Engineer: A lysine on one of the target's helices faces both a glutamate and an arginine from our 85-residue minibinder. The target is a UPF0033 domain-containing protein from Cyanophyceae.

Target sequence: MCIQAIKSIDLRGVPCPLSFVRAKLHLEKLETGQLLEVLLDGGEPIEQVPNSLISDGHQVKGIEKRDRFFALTVQKA

Starting binder: SPSLAEQREPFRLLARELRRNRGKTPAILMYLRIFEGLARYVSSAVLEEMLSFLKELLKEVKDRRERRGVRRNIRIIRRRIRRRQ

Predicted structure:
């Protein structure tokens, strides 16, 4: 069994609403059920991007706090 | 600073979502707020494209609340264009 690498995008330094738009653009390139990791700053990005992606129909699988940022895992609807 | 192509990509995505969500009031209003927010990060050329799109969208939207949101966006975008002249 081989664990496939989850696509990861780095949106640290990207303010809202651009962070949401960029995450959405990347998700559109994925097939239903595939996972995307999104690196986000604290504050507005981590507070708003997960909720906006849920409103868009995607599933947030987890949020992991790293030392100075967050790693959001989203499953493409 | 981002190229015109890089500025147009988020605009095109949001324009598609706005049209797709006509009649879905909560969704289109969410996308209108995001569209308004994009205006602060694009050049005057892209602002003009956004304005042209909103004027066309207003012809396609029937719901009173949605129309009001579109008109508000038009007003905000026009103001930003004037400030840059």
């Amino acid at each position: 069994m081989c664990i496939q690498a989850i696509k990861s995008i780095d949106l640290r330094g990207v303010p809202c609403p651009l962070s949401f738009v960029r995450a959405k653009l990347h998700l559109e390139k994925l097939e239903t059920g595939q996972l995307l990791e999104v690196l986000l700053d604290g504050g507005e990005p981590i507070e708003q991007v997960p909720n906006s992606l849920i409103s868009d129909g995607h599933q947030v699988k987890g949020i992991e706090k790293r030392d100075r940022f967050f790693a959001l895992t989203v499953q493409k609807a | 600073s981002p190229s015109l192509a890089e500025q147009r990509e988020p605009f095109r995505l949001l324009a598609r979502e706005l049209r797709r969500n006509r009649g879905k009031t909560p969704a289109i209003l969410m996308y209108l707020r995001i569209f308004e927010g994009l205006a602060r990060y694009v050049s005057s050329a892209v602002l003009e494209e956004m304005l042209s799109f909103l004027k066309e969208l207003l012809k396609e939207v029937k719901d009173r609340r949605e129309r009001r949101g579109v008109r508000r966006n038009i007003r905000i975008i026009r103001r930003r264009i004037r400030r840059r002249q």

How do the two fit together?

Analyst: All structures and outcomes here are computed predictions, with no experimental measurements behind them. The binder's first helix lies against target V21, K24, L25 and E28, while its second covers target P15, P17, L18 and F20 and reaches D56. Each trial is compared with the parent, the best design so far.

Engineer: What happens with the binder swaps E17Q and Y41L together?

Analyst: The pair ranks far lower. In the parent, E17 on the first helix forms a salt bridge with target K24, and Y41 on the second rests on target P15 and L18. The variant has no reliable modelled placement. Losing either the charge or the ring could matter, but this trial cannot separate them.

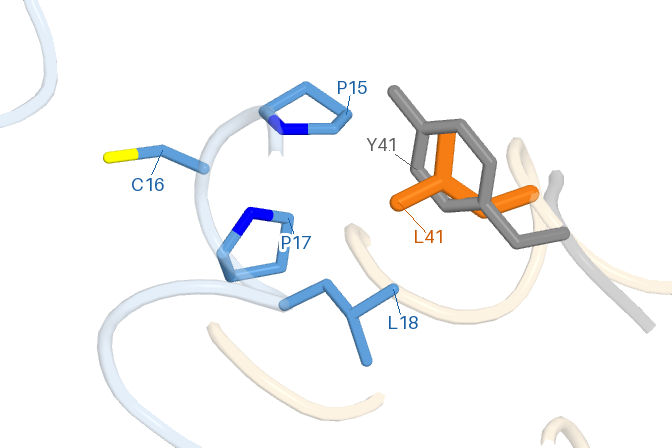
Y41L beside target P15, C16, P17 and L18, with the old side chain gray, the new one orange and target residues blue. Dashes in these pictures mark polar contacts in a single prediction; a bond that most other predictions lack is treated as absent in the text.

Engineer: And R16N, in the first helix?

Analyst: It is a much poorer predicted binder. R16 pairs with target E28, despite lying near the positive target K24. Asparagine is shorter and neutral, so it probably gives up that attraction, though the complex is too uncertain to inspect.

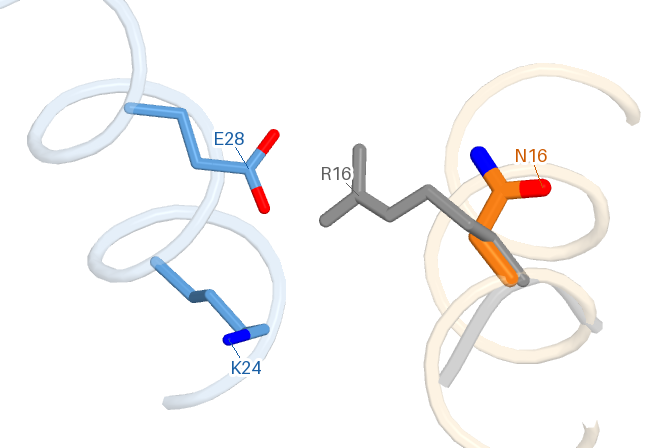
R16N overlaid on the parent's pose, with target K24 and E28.

Engineer: What about Y31W, in the second helix?

Analyst: It ranks about level, so the parent stays. Y31 lies against target F20 and hydrogen-bonds to target D56. Tryptophan keeps the F20 contact and loses the bond, but touches target K24. The added packing may offset the loss.

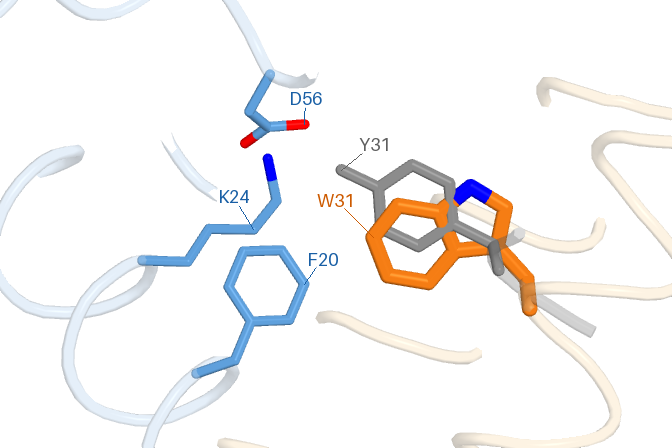
Y31W with target F20, K24 and D56.

Engineer: How does L14Y fare, on the first helix?

Analyst: It is far inferior by the score. L14 sits against target V21, a match of two nonpolar side chains. With tyrosine, no dependable arrangement emerges, perhaps because the spot cannot accommodate a bulky ring with a polar tip.

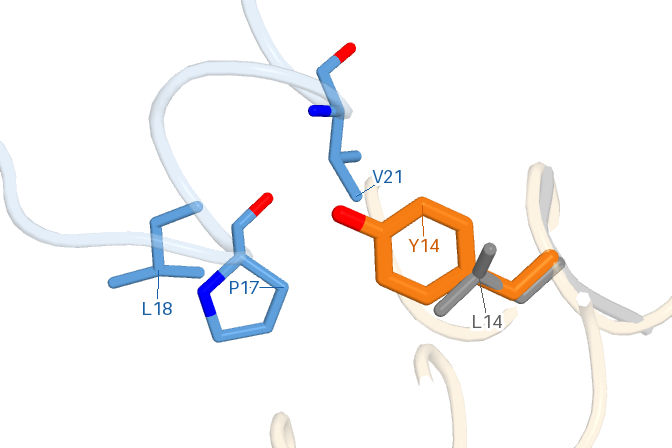
L14Y placed on the parent's pose, near target P17, L18 and V21.

Engineer: And its neighbour, with L13K?

Analyst: That is expected to be a much weaker binder. L13 nestles against target K24 and L25, whereas the variant cannot be placed with confidence. Lysine plausibly spoils a greasy contact while bringing positive charge up to the target's own lysine.

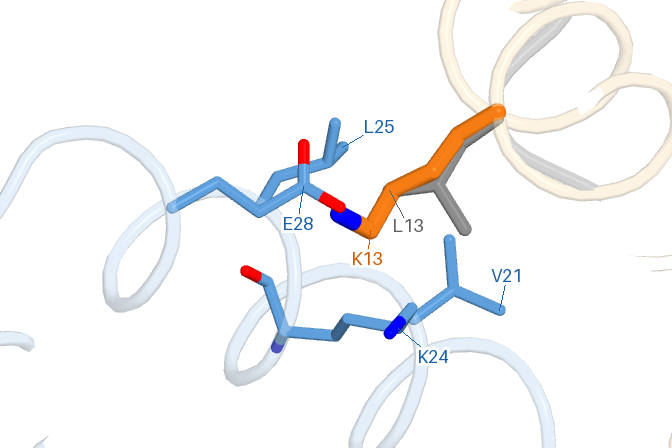
L13K superimposed on the parent's pose, with target V21, K24, L25 and E28.

Engineer: What does R16K do?

Analyst: It ranks lower. Lysine keeps the salt bridge to target E28 and no longer sits close to target K24, so the contacts do not explain the drop. Arginine's longer reach and broad charged tip may give better pairing geometry.

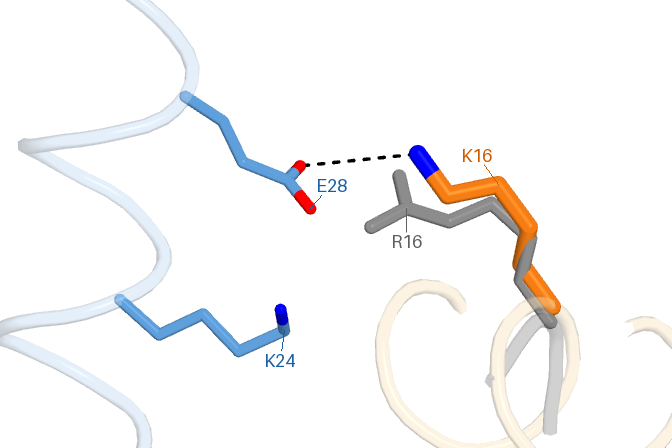
R16K with target K24 and E28.

Engineer: How about E9Y, earlier in that helix?

Analyst: This swap gives a much poorer predicted binder. Although charged, E9 packs against the nonpolar target L25. Tyrosine might seem a natural partner for leucine, yet the variant finds no convincing pose. The old contact alone does not tell us why.

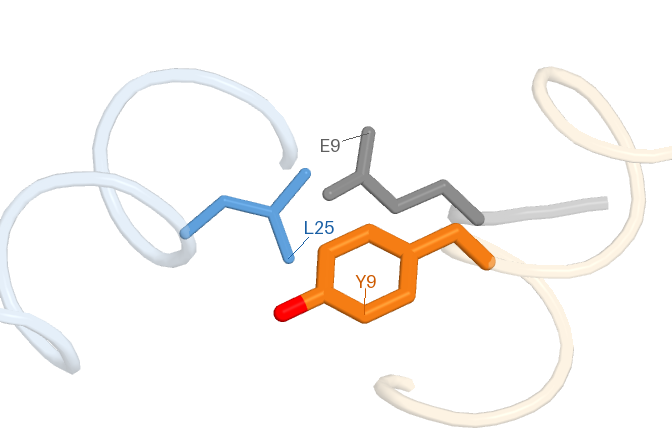
E9Y beside target L25.

Engineer: What comes of G37R, in the second helix?

Analyst: By the score, it is inferior. G37 only grazes target P17, while arginine leans on it and forms a salt bridge with target E44. Those gains leave the decline unexplained, though immobilizing a long side chain and stripping away its water can carry a cost.

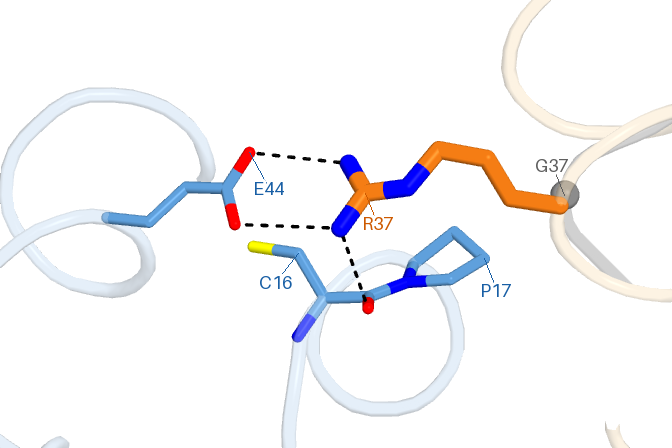
G37R with target C16, P17 and E44.

Engineer: And M30R, on the same helix?

Analyst: It ranks higher and becomes the parent. M30 makes only glancing contact with target S55. Arginine settles against that serine and adds a salt bridge to target D56. This polar, acidic part of the site probably suits a positive side chain better than a nonpolar one.

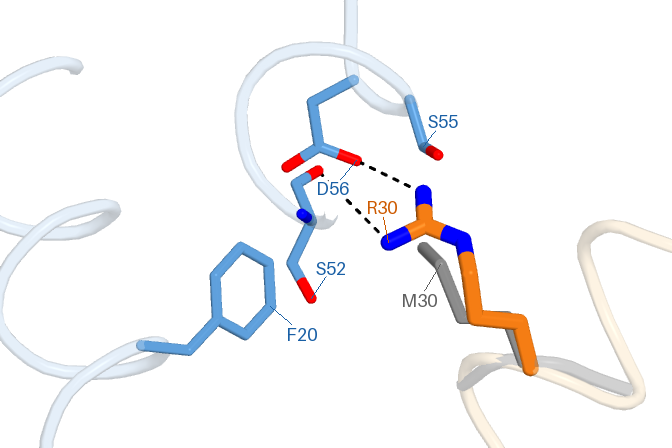
M30R with target F20, S52, S55 and D56.

Engineer: What about Y41F together with A45E?

Analyst: The result is a better predicted binder, and both swaps carry forward. Y41 touches target P15 and L18; phenylalanine adds target P17, and binder P10 now reaches target L18 too. Position 45, in the binder's third helix, has no persistent target contact before or after. Removing the hydroxyl may suit this nonpolar patch, but neither swap can take the credit alone.

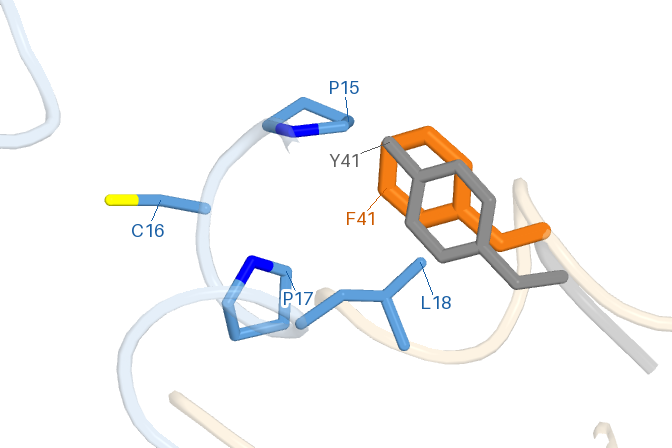
Y41F with target P15, C16, P17 and L18.

Engineer: How does R16N behave in this parent?

Analyst: It again ranks far lower. The salt bridge to target E28 disappears, asparagine makes no lasting contact, and the binder adopts a different pose. That suggests R16 helps hold the first helix in position.

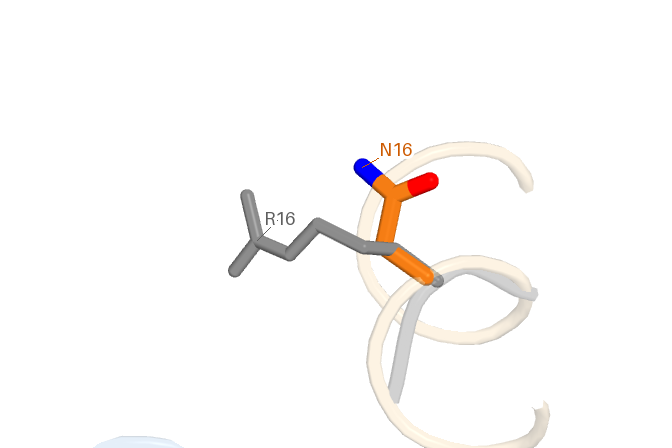
R16N with the parent laid onto the new pose, and no target residue near enough to draw.

Engineer: What is the outcome for F41R?

Analyst: It is expected to be a weaker binder. Arginine retains the contacts with target P15 and L18 but loses P17. A flexible, charged chain probably covers these nonpolar residues less well than the ring does.

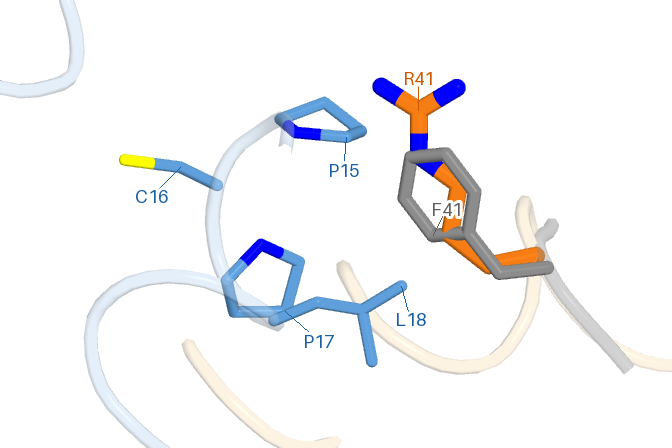
F41R beside target P15, C16, P17 and L18.

Engineer: And E9M?

Analyst: The score puts it far below the parent. E9 lies on target L25, whereas methionine meets target L18 in an altered pose. With tyrosine also faring badly, I infer that glutamate helps specify the binder's orientation in a way that greasier residues do not.

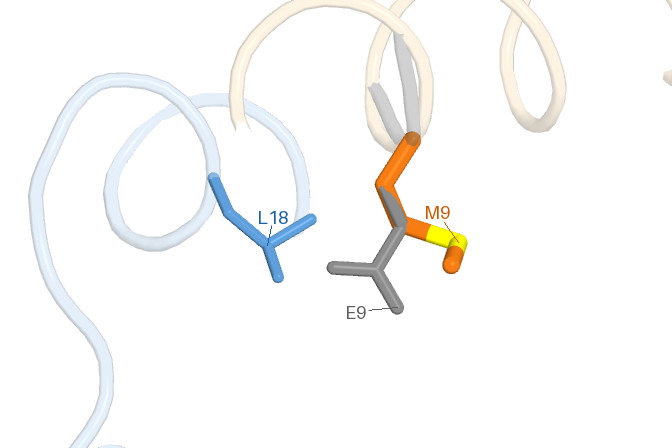
E9M and target L18, with the parent laid onto the new pose.

Engineer: What happens with P10Y, in the first helix?

Analyst: It is superior by the score and becomes the new parent. P10 touches target L18 and V21. Tyrosine keeps both and extends to target R22 and L25, while binder P2 gains a contact with target L18. The ring probably helps by covering more of the target helix. Removing a proline may also help the binder's own helix.

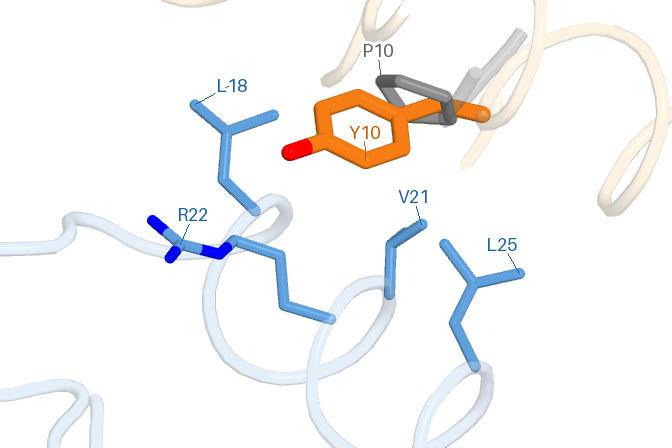
P10Y with target L18, V21, R22 and L25.

Engineer: How does F41V compare?

Analyst: It is a poorer predicted binder. Of target P15, P17 and L18, valine reaches only L18. Binder R40 also loses its hydrogen bond to the backbone of target C16. A short, branched side chain may be the wrong shape for this patch.

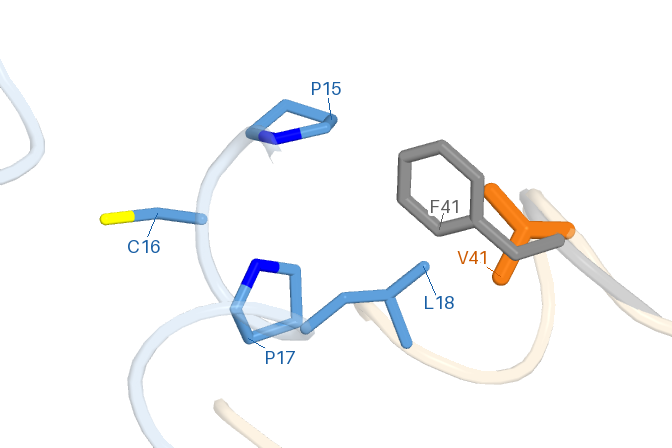
F41V near target P15, C16, P17 and L18.

Engineer: And F41H?

Analyst: It ranks about the same, and the parent keeps F41. Histidine also gives up target P15 and P17, leaving only L18, so its own contacts do not explain why it fares better than valine. A flat ring may matter more here than touching each proline.

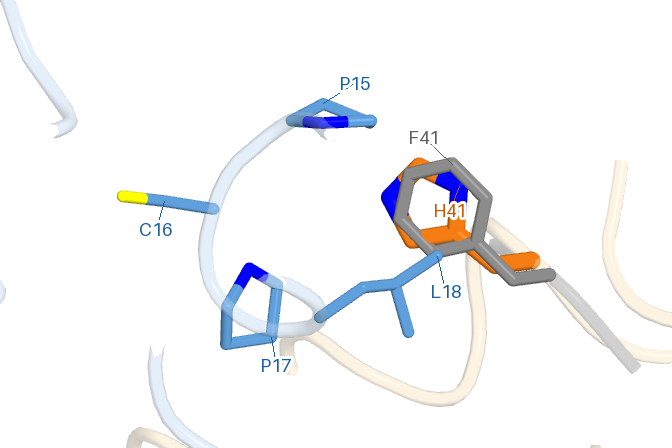
F41H with target P15, C16, P17 and L18.

Engineer: What about L14K, back on the first helix?

Analyst: It is expected to be a far weaker binder. Leucine rests against target V21, but with lysine the binder's placement becomes uncertain. Since tyrosine also ranks far lower here, the position probably calls for a nonpolar side chain of moderate size.

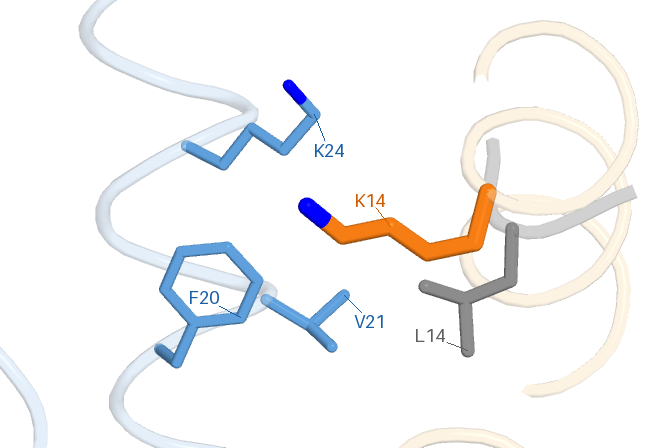
L14K laid onto the parent's pose, with target F20, V21 and K24.

Engineer: What does R40I do, in the second helix?

Analyst: It is comparable by the score and is not carried forward. R40 hydrogen-bonds to the backbone of target C16, while isoleucine has no consistent contact. The bond apparently adds little overall, perhaps because water can satisfy the same groups.

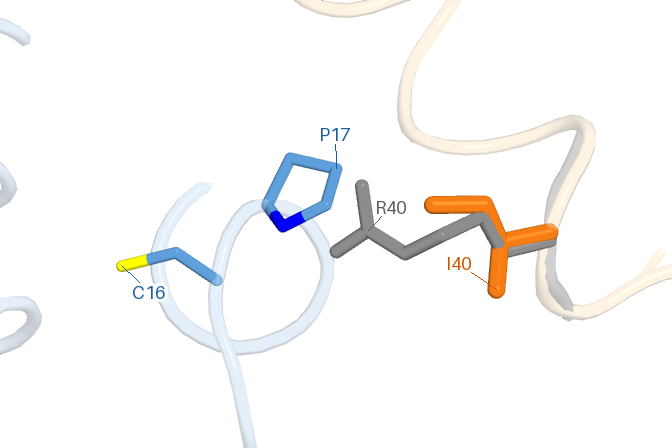
R40I with target C16 and P17.

Engineer: Which design comes out best overall?

Analyst: The one carrying P10Y, M30R, Y41F and A45E. It ranks far higher than the starting binder, and its interface is predicted with confidence.

Final binder: SPSLAEQREYFRLLARELRRNRGKTPAILRYLRIFEGLARFVSSEVLEEMLSFLKELLKEVKDRRERRGVRRNIRIIRRRIRRRQ

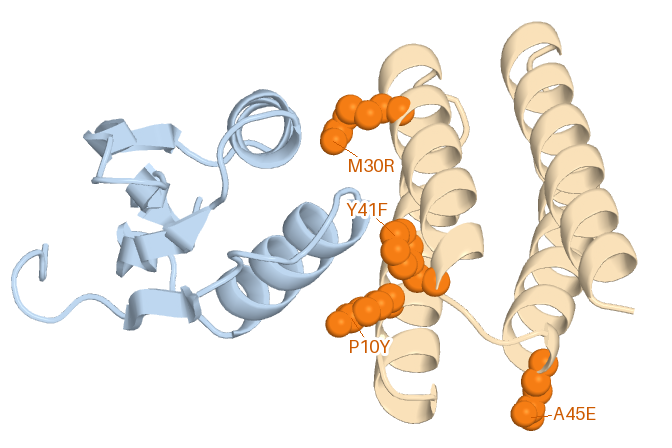
The whole final complex, with the target pale blue, the binder pale orange and the side chains that differ from the start as orange spheres.

Engineer: So what does this target want from a binder?

Analyst: On the binder's first helix, the predictions favor a broad aromatic ring at position 10, spanning target L18, V21, R22 and L25, with leucines at 13 and 14 continuing the nonpolar cover. They also favor glutamate at 9 and arginine at 16, facing target E28. Binder E17 pairs with target K24, though no trial isolates its contribution.

On the second helix, they favor arginine at 30 beside target D56, tyrosine or tryptophan at 31 against target F20, and a flat ring such as phenylalanine or histidine at 41 against target L18. Position 40 accepts either arginine or isoleucine.

They argue against lysine at binder positions 13 and 14, tyrosine at 14, greasier residues at 9, asparagine or even lysine at 16, and valine or arginine at 41. Arginine at 37 is disfavored too, so a new salt bridge alone does not ensure a better predicted binder.